The target was the molybdopterin synthase subunit MoaD from Chitinimonas taiwanensis.

Target sequence: MPTLTFTRHLQHLLPSGPLTVPGDTPRAALEQVLRDYPLLRSYLLDEHGGLRKHVALFIDGELRRDGMDQPVAATTKIDFMQALSGG

Starting minibinder sequence: SSSEYEGMSEEEKEKYVEEESKSYVSSLKEDLAEILDKAGISDKVKVRFIRFQIDFAKEYLKEVNAKSEASFSKKREDLFEEILKGLEELQNQ

A model of the two together, with the target as the first chain:
């Protein structure tokens, strides 16, 4: 089960620690988290299901703009890092 | 709203942009400090995200500046330089 981490300015929507969830892609893993935390969706994803422009996806330390549907392993670390967008 | 901003005087617009820029930089400094201290995120990701964040901050502050043309160069350049200097200091640790 891959491990997902989110930035601190999302902490009121999620527990502060890493989340280990089932999923063979970052999208599938994120959807598991969204079942418990549905308000998070609009902070990370646009209306087409793509990452919003201020959200960085890191897969095992590499920035992947098109990585939401990339296969991942049970040891994969996935970081959703939200830039401060202002107002 | 943008409608309320459009109804402001030039002095009111300048003050709004200045205060928004200062508030954003203050929040940015807090966020970067929290990211650097966060467990479970590698130093590689922290450094790469800080670069991502700086690029986004530059674009945001450009958008805020577009709302008032009169005050950008004097105060916003100082804000950008302060942000970059702070990041250089963090990267040298």
């Amino acid at each position: 089960m891959p491990t997902l981490t989110f930035t601190r300015h999302l902490q009121h929507l999620l527990p502060s620690g890493p989340l280990t969830v089932p999923g063979d892609t970052p999208r599938a893993a994120l959807e598991q988290v969204l079942r418990d935390y549905p308000l998070l969706r609009s902070y990370l994803l646009d209306e087409h299901g793509g990452l919003r422009k201020h959200v960085a996806l890191f897969i095992d330390g590499e920035l992947r703009r098109d990585g939401m549907d990339q296969p991942v392993a049970a040891t994969t670390k996935i970081d959703f890092m939200q830039a401060l967008s202002g107002g | 709203s943008s409608s309320e901003y459009e109804g402001m005087s030039e002095e009111e617009k300048e003050k709004y942009v200045e205060e928004e820029s200062k508030s954003y930089v203050s929040s940015l400094k807090e966020d970067l400090a929290e990211i650097l201290d966060k467990a479970g995120i590698s130093d590689k990701v922290k450094v790469r995200f800080i670069r991502f964040q700086i690029d986004f901050a530059k674009e945001y502050l450009k958008e805020v500046n577009a709302k008032s043309e009169a005050s950008f160069s004097k105060k916003r350049e100082d804000l950008f330089e302060e942000i970059l200097k702070g990041l250089e200091e963090l990267q040298n640790q």

All structures and binding outcomes were computed predictions, not measurements.

Trial 1 introduced p.Gly40Asn + p.Phe52Glu + p.Phe56Tyr. In the binder, loop residue Gly40 grazed target Thr5 and Asp79. On helix 3, Phe52 lay against target His54, Val55, Ala56 and Ala83, and Phe56 against target Lys53, His54 and Ala83 through Ser85. The variant was predicted to bind more strongly than the starting design and became the baseline.

Asn40 hydrogen-bonded to target Asp79, Glu52 had no lasting contact, and Tyr56 rested on target Leu84. The binder shifted, bringing its Leu28 to target Leu84, Asp31 to target Gln82, and Glu34 into a hydrogen bond with target Thr7. Binder Tyr24 lost target Gly86 and its hydrogen bond to the Leu84 backbone, while Ile41 left target Thr5. The new contacts apparently outweighed the old, though no single substitution could be credited.

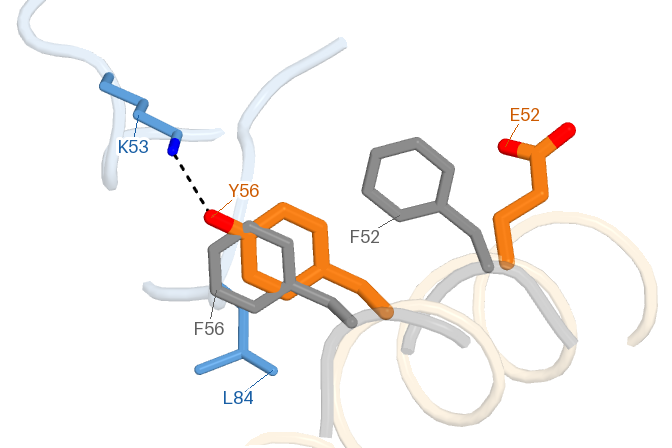
p.Phe56Tyr + p.Phe52Glu near target Lys53 and Leu84, with the old binder laid onto the new pose, old side chains gray, new ones orange and target residues blue. Throughout, dashed lines are the polar contacts of just the one model drawn; the text goes by what most predictions agree on, which may be fewer bonds.

Trial 2 tested p.Leu28Asp + p.Phe49Trp. Leu28, on binder helix 2, touched target Leu84, while Phe49, on helix 3, covered a hydrophobic patch of target Ala56, Phe58, Leu63 and Ala83. The pair made predicted binding far worse and was discarded. No reliable binding orientation emerged. A carboxylate beside a leucine, a larger ring on the patch, or both could have been responsible.

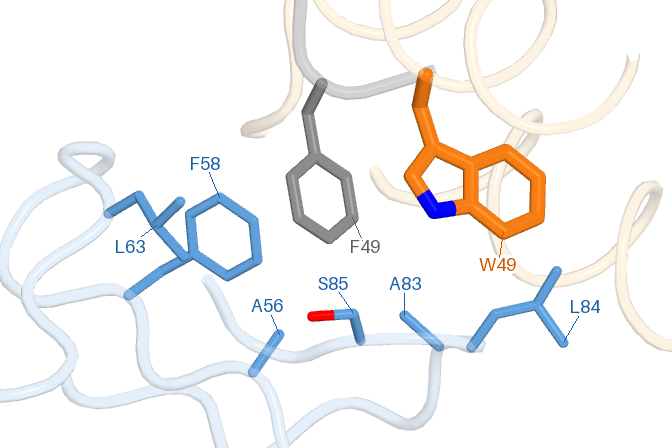
p.Phe49Trp overlaid on the earlier pose, with target Ala56, Phe58, Leu63 and Ala83.

Trial 3 combined p.Glu30Thr + p.Ile41Val + p.Phe49Ala. Binder Glu30, on helix 2, had no stable target partner, loop residue Ile41 touched target Phe58, and Phe49 covered the patch. Predicted binding after these substitutions was greatly reduced, and the baseline stood. The binder could not be placed with confidence, plausibly because shortening two side chains removed nonpolar surface around target Phe58.

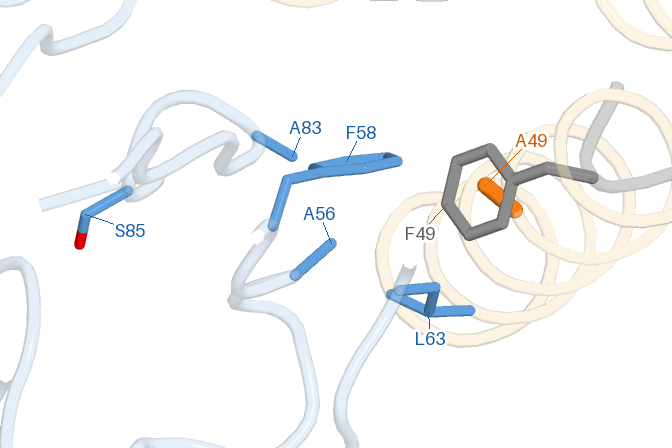
p.Phe49Ala with target Ala56, Phe58, Leu63 and Ala83.

Trial 4 made p.Ile35Tyr + p.Tyr56Trp. Ile35, on binder helix 2, met target Met81, and Tyr56 met target Leu84. The pair left the binder with far weaker predicted binding and was dropped. The modelled complex was too uncertain to assign contacts. Both substitutions added bulk, so crowding was a possible cause.

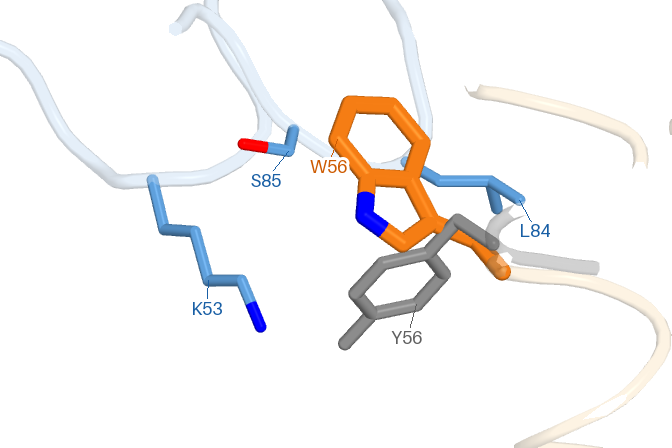
p.Tyr56Trp overlaid on the earlier pose, with target Lys53, Leu84 and Ser85.

Trial 5 placed p.Tyr24Trp + p.Glu30Gln on binder helix 2, where Tyr24 touched target Leu84 and Glu30 lacked a partner. With these introduced, binding was expected to stay about the same, so the baseline was retained. Trp24 still touched Leu84, and Gln30 remained unengaged. The larger ring seemed to offer nothing that tyrosine had not already supplied.

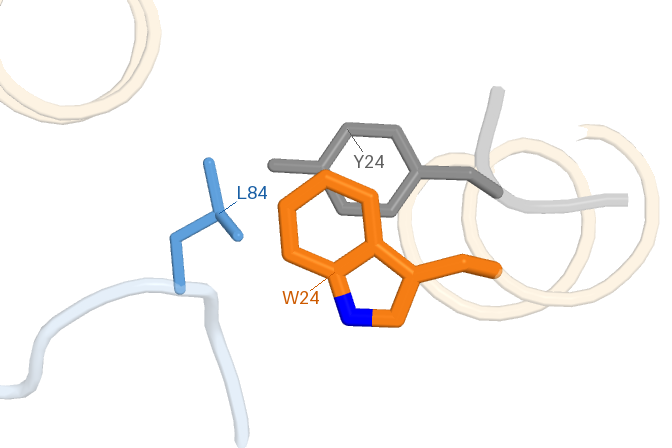
p.Tyr24Trp beside target Leu84.

Trial 6 paired p.Glu30Arg + p.Phe49Leu, replacing the binder's unengaged glutamate and its ring on the hydrophobic patch. In terms of predicted binding, this was a large step backward, and it was not kept. No dependable pose was found. Leucine is hydrophobic but lacks a broad, flat face, which may have mattered beside target Phe58, although the charge reversal at position 30 could also have contributed.

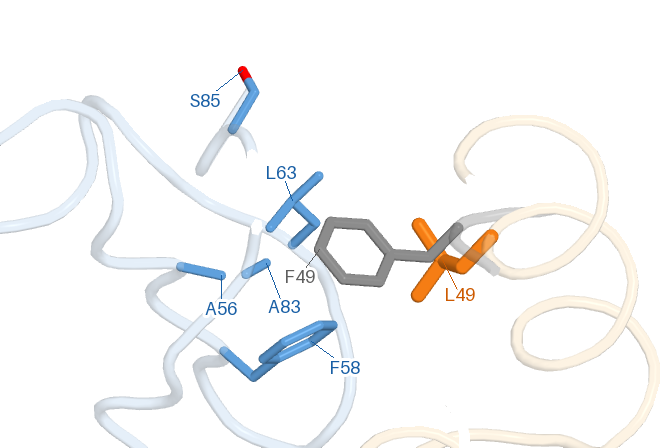
p.Phe49Leu overlaid on the earlier pose, with target Ala56, Phe58, Leu63 and Ala83.

Trial 7 tested p.Asn40Gly + p.Gln53Phe. Binder Asn40 hydrogen-bonded to target Asp79. Gln53, on helix 3, touched target Ala83 and hydrogen-bonded to the backbone of Leu84 and Ser85. The variant was predicted to bind less strongly than the baseline and was set aside. The binder sat differently, with Phe53 against target Phe58 and Met81 and Gly40 disengaged. Neither replacement can form side-chain hydrogen bonds, and the new nonpolar contacts apparently did not compensate.

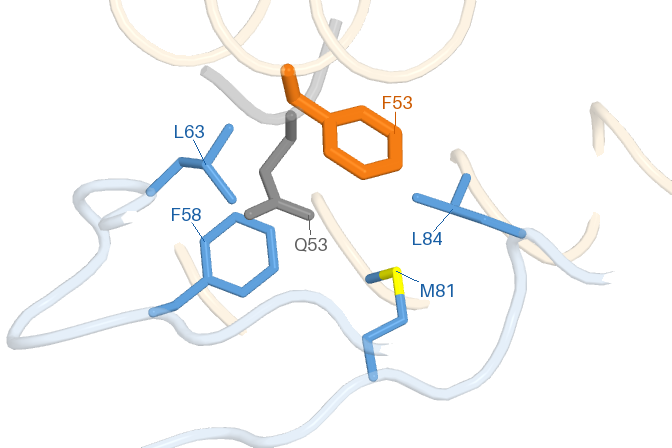
p.Gln53Phe with target Phe58, Leu63, Met81 and Leu84, the old binder laid onto the new pose.

Trial 8 introduced p.Tyr24Phe + p.Ile83Leu. Binder Tyr24 lay against target Leu84, whereas Ile83, on binder helix 4, made no lasting target contact. The pair made predicted binding better and entered the baseline. Phe24 kept the Leu84 contact and binder Leu83 gained none, so contacts did not explain the gain. Removing a hydroxyl near leucine or adjusting the binder's own packing might have helped.

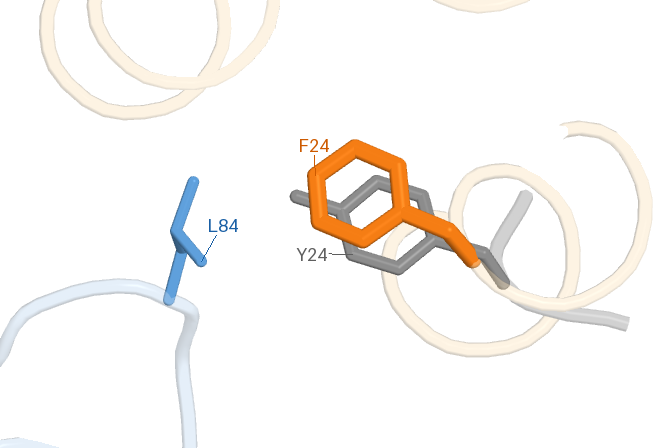
p.Tyr24Phe beside target Leu84.

Trial 9 made p.Tyr56Phe + p.Glu77Pro. Binder Tyr56 now touched target Leu84 and Ser85, and Glu77, on helix 4, had no target partner. Computed binding after the pair was sharply reduced, leaving the baseline in place. Phe56 met target His54 instead, and binder Lys38 lost its hydrogen bond to target Thr5 and its contact with Asp79. Proline lacks the backbone hydrogen that a helix uses and may have distorted the binder, but its effect was not isolated.

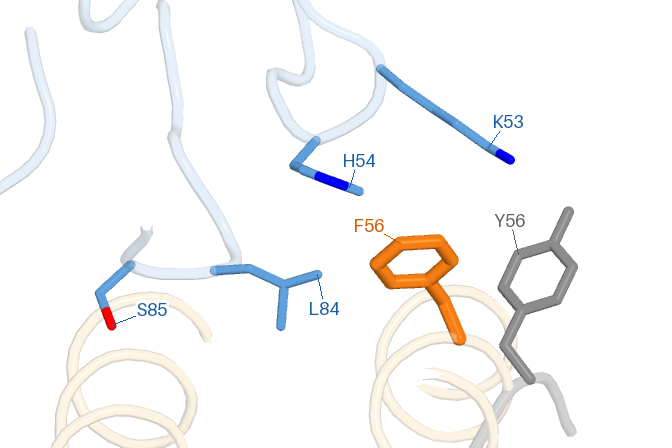
p.Tyr56Phe with target Lys53, His54, Leu84 and Ser85.

Trial 10 combined p.Glu34Gln + p.Gln53Trp. Glu34, on binder helix 2, lay against target Thr7, Arg8 and Met81, hydrogen-bonding to Thr7 and the Arg8 backbone. Gln53 bonded to the target backbone at Leu84 and Ser85. The pair left the binder holding far less tightly in the prediction and was rejected. Its placement was uncertain. Glutamine is a weaker hydrogen-bond acceptor than glutamate, and tryptophan cannot mimic an amide, so both polar anchors may have suffered.

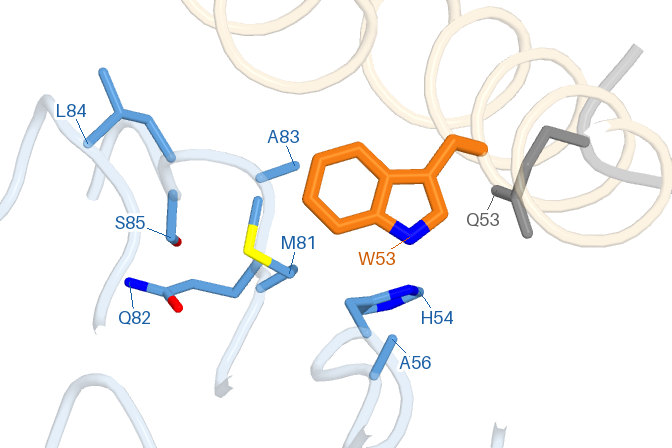
p.Gln53Trp with target His54, Ala56 and Met81 through Ser85.

Trial 11 tested p.Phe24Tyr + p.Lys67Arg + p.Gln91Glu. Binder Phe24 touched target Leu84, while Lys67 on helix 3 and Gln91 on helix 4 had no regular target contacts. With all three introduced, binding was expected to weaken greatly, and none was kept. Tyr24 still touched Leu84, and binder Lys38 lost its hydrogen bond to target Thr5. These small differences did not account for so large a decline.

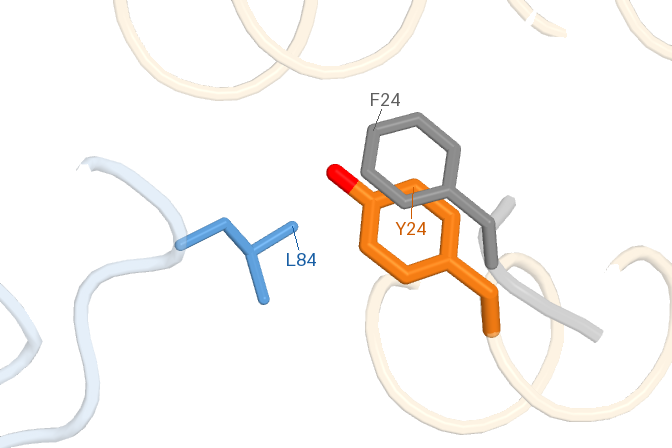
p.Phe24Tyr beside target Leu84.

Trial 12 placed p.Leu28Phe + p.Asp31Glu on binder helix 2. Leu28 only brushed target Leu84, while Asp31 hydrogen-bonded to target His9 and lay against Gln82. For predicted binding, this was a major step backward, and the baseline remained. No convincing complex formed. Since the charge was conserved, size was the likelier problem: a longer acid could overshoot His9, or a ring could crowd Leu84.

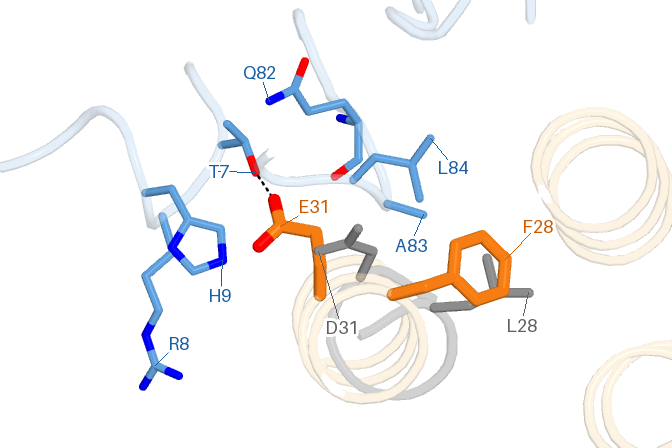
p.Asp31Glu + p.Leu28Phe with target Thr7 through His9 and Gln82 through Leu84.

Trial 13 introduced p.Leu36Lys + p.Tyr56Leu. Leu36, on binder helix 2, had no stable target contact, and Tyr56 touched target Leu84 and Ser85. The variant was predicted to bind more strongly than the baseline and replaced it. Leu56 touched only Leu84, and Lys36 remained unengaged. A compact leucine pairing may have sufficed, or lysine may have suited the binder's surface. Binder Lys38 again lost its hydrogen bond to target Thr5 and its close packing with Asp79, suggesting that neither was essential.

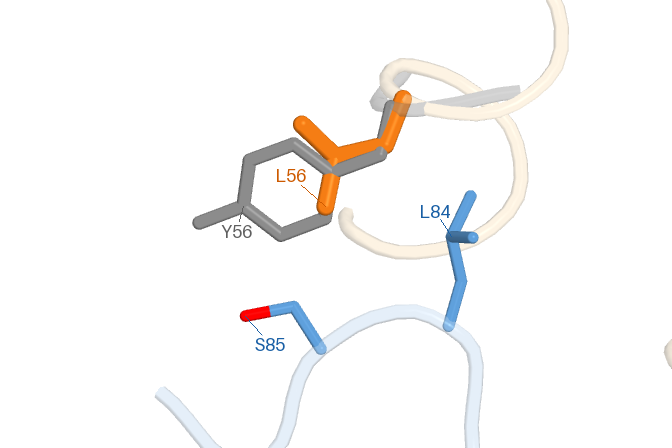
p.Tyr56Leu with target Leu84 and Ser85.

Trial 14 altered the binder loop with p.Lys38Tyr + p.Asn40Gln. Lys38 formed a salt bridge with target Asp79 and leaned on Met81, and Asn40 hydrogen-bonded to the same aspartate. Predicted binding after the pair fell steeply, so it was discarded. The model gave no trustworthy orientation. Removing the positive charge while lengthening the amide probably spoiled the loop's match to Asp79.

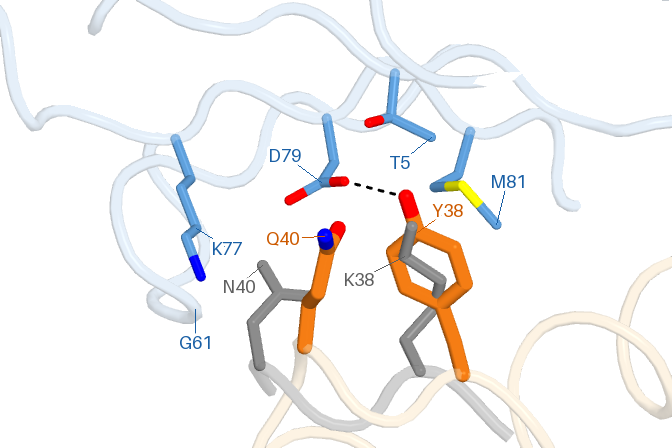
p.Lys38Tyr + p.Asn40Gln with target Thr5, Gly61, Lys77, Asp79 and Met81.

Trial 15 made p.Phe49Trp + p.Leu56Met. Binder Phe49 covered the hydrophobic patch, and Leu56 touched target Leu84. The pair left predicted binding less tight and was not adopted. Trp49 retained the patch and also reached target Ser85 and Gly86, but Met56 moved to Ser85 and binder Leu28 lost Leu84. Tryptophan could thus be accommodated, although its extra reach apparently did not repay the lost packing around target Leu84.

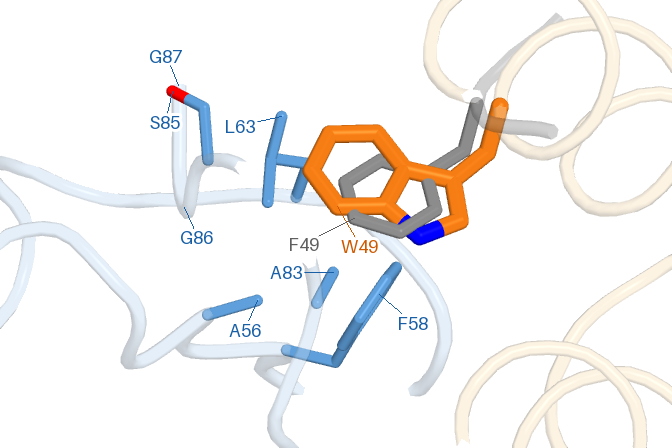
p.Phe49Trp with target Ala56, Phe58, Leu63, Ala83, Ser85 and Gly86.

Trial 16 paired p.Ile41Gln + p.Leu56Met. Binder Ile41 rested on target Phe58 and Gly61, and Leu56 on target Leu84. With these introduced, binding was expected to weaken severely, and the baseline was retained. No reliable pose emerged. A polar amide may have been a poor neighbor for Phe58, though the methionine could have shared the blame.

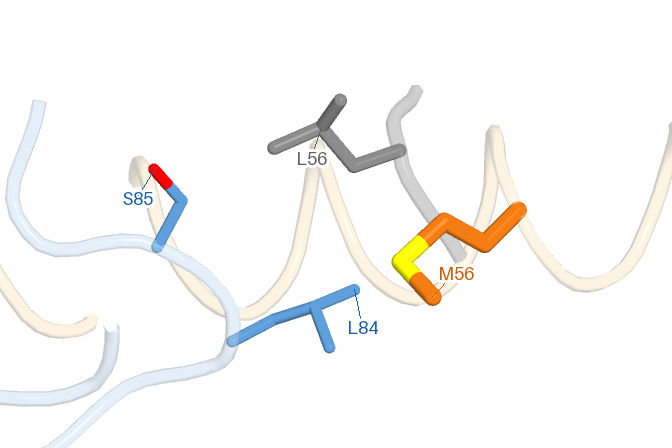
p.Leu56Met overlaid on the earlier pose, with target Leu84 and Ser85.

Trial 17 tested p.Val45His + p.Phe49Ile on binder helix 3. Both original residues touched target Phe58, with Phe49 spanning the rest of the patch. In predicted binding, the pair was a large step backward and was dropped. The binder's position was unresolved. A larger, more polar histidine and the loss of the phenyl ring could each have disturbed this nonpolar cluster.

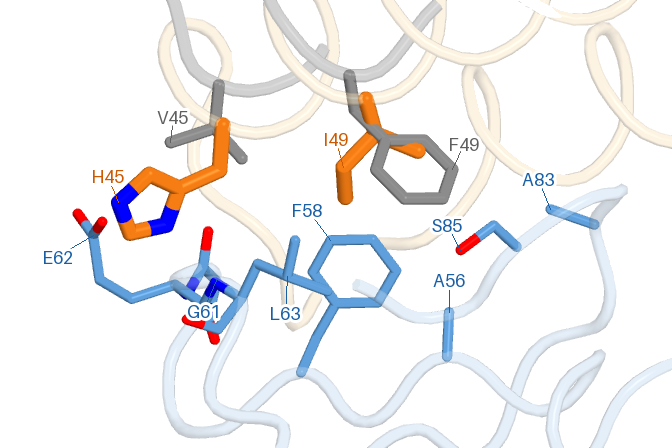
p.Phe49Ile + p.Val45His overlaid on the earlier pose, with target Ala56, Phe58, Gly61 through Leu63 and Ala83.

The best design was the baseline from trial 13, carrying p.Tyr24Phe + p.Leu36Lys + p.Gly40Asn + p.Phe52Glu + p.Phe56Leu + p.Ile83Leu. It was predicted to bind far better than the starting design, with a confidently modelled interface.

Final sequence: SSSEYEGMSEEEKEKYVEEESKSFVSSLKEDLAEIKDKANISDKVKVRFIREQIDLAKEYLKEVNAKSEASFSKKREDLFEELLKGLEELQNQ

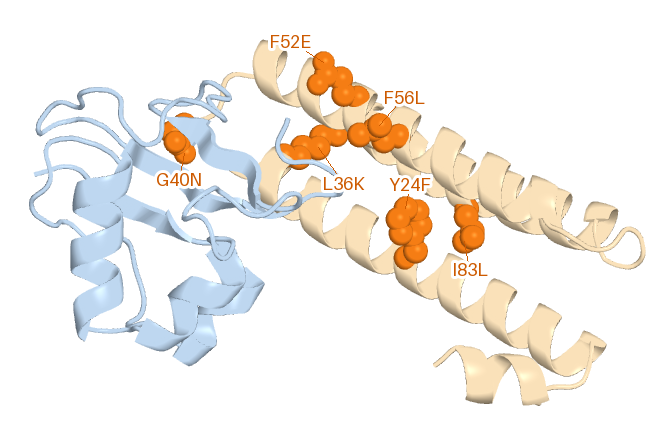
The final complex, with the target pale blue, the binder pale orange and side chains that differ from the start as orange spheres.

The predictions favored a binder that covered two nonpolar areas of MoaD. Binder Phe49, supported by Ile35, Ile41 and Val45, covered the patch around target Phe58, and every variant that replaced Phe49 fared worse, though always alongside other substitutions. Binder Phe24, Leu28 and Leu56 gathered around target Leu84, with no need for an aromatic ring at position 56.

Around these areas, the favored design used polar side chains of suitable length and charge: Asp31 for target His9, Glu34 for target Thr7 and the Arg8 backbone, Lys38 and Asn40 for target Asp79, and Gln53 for the target backbone at Leu84 and Ser85. The predictions generally disfavored combinations that enlarged closely fitted residues, shrank the hydrophobic side chains at target Phe58 or made them polar, traded hydrogen-bonding groups for aromatic rings, or put proline in a helix.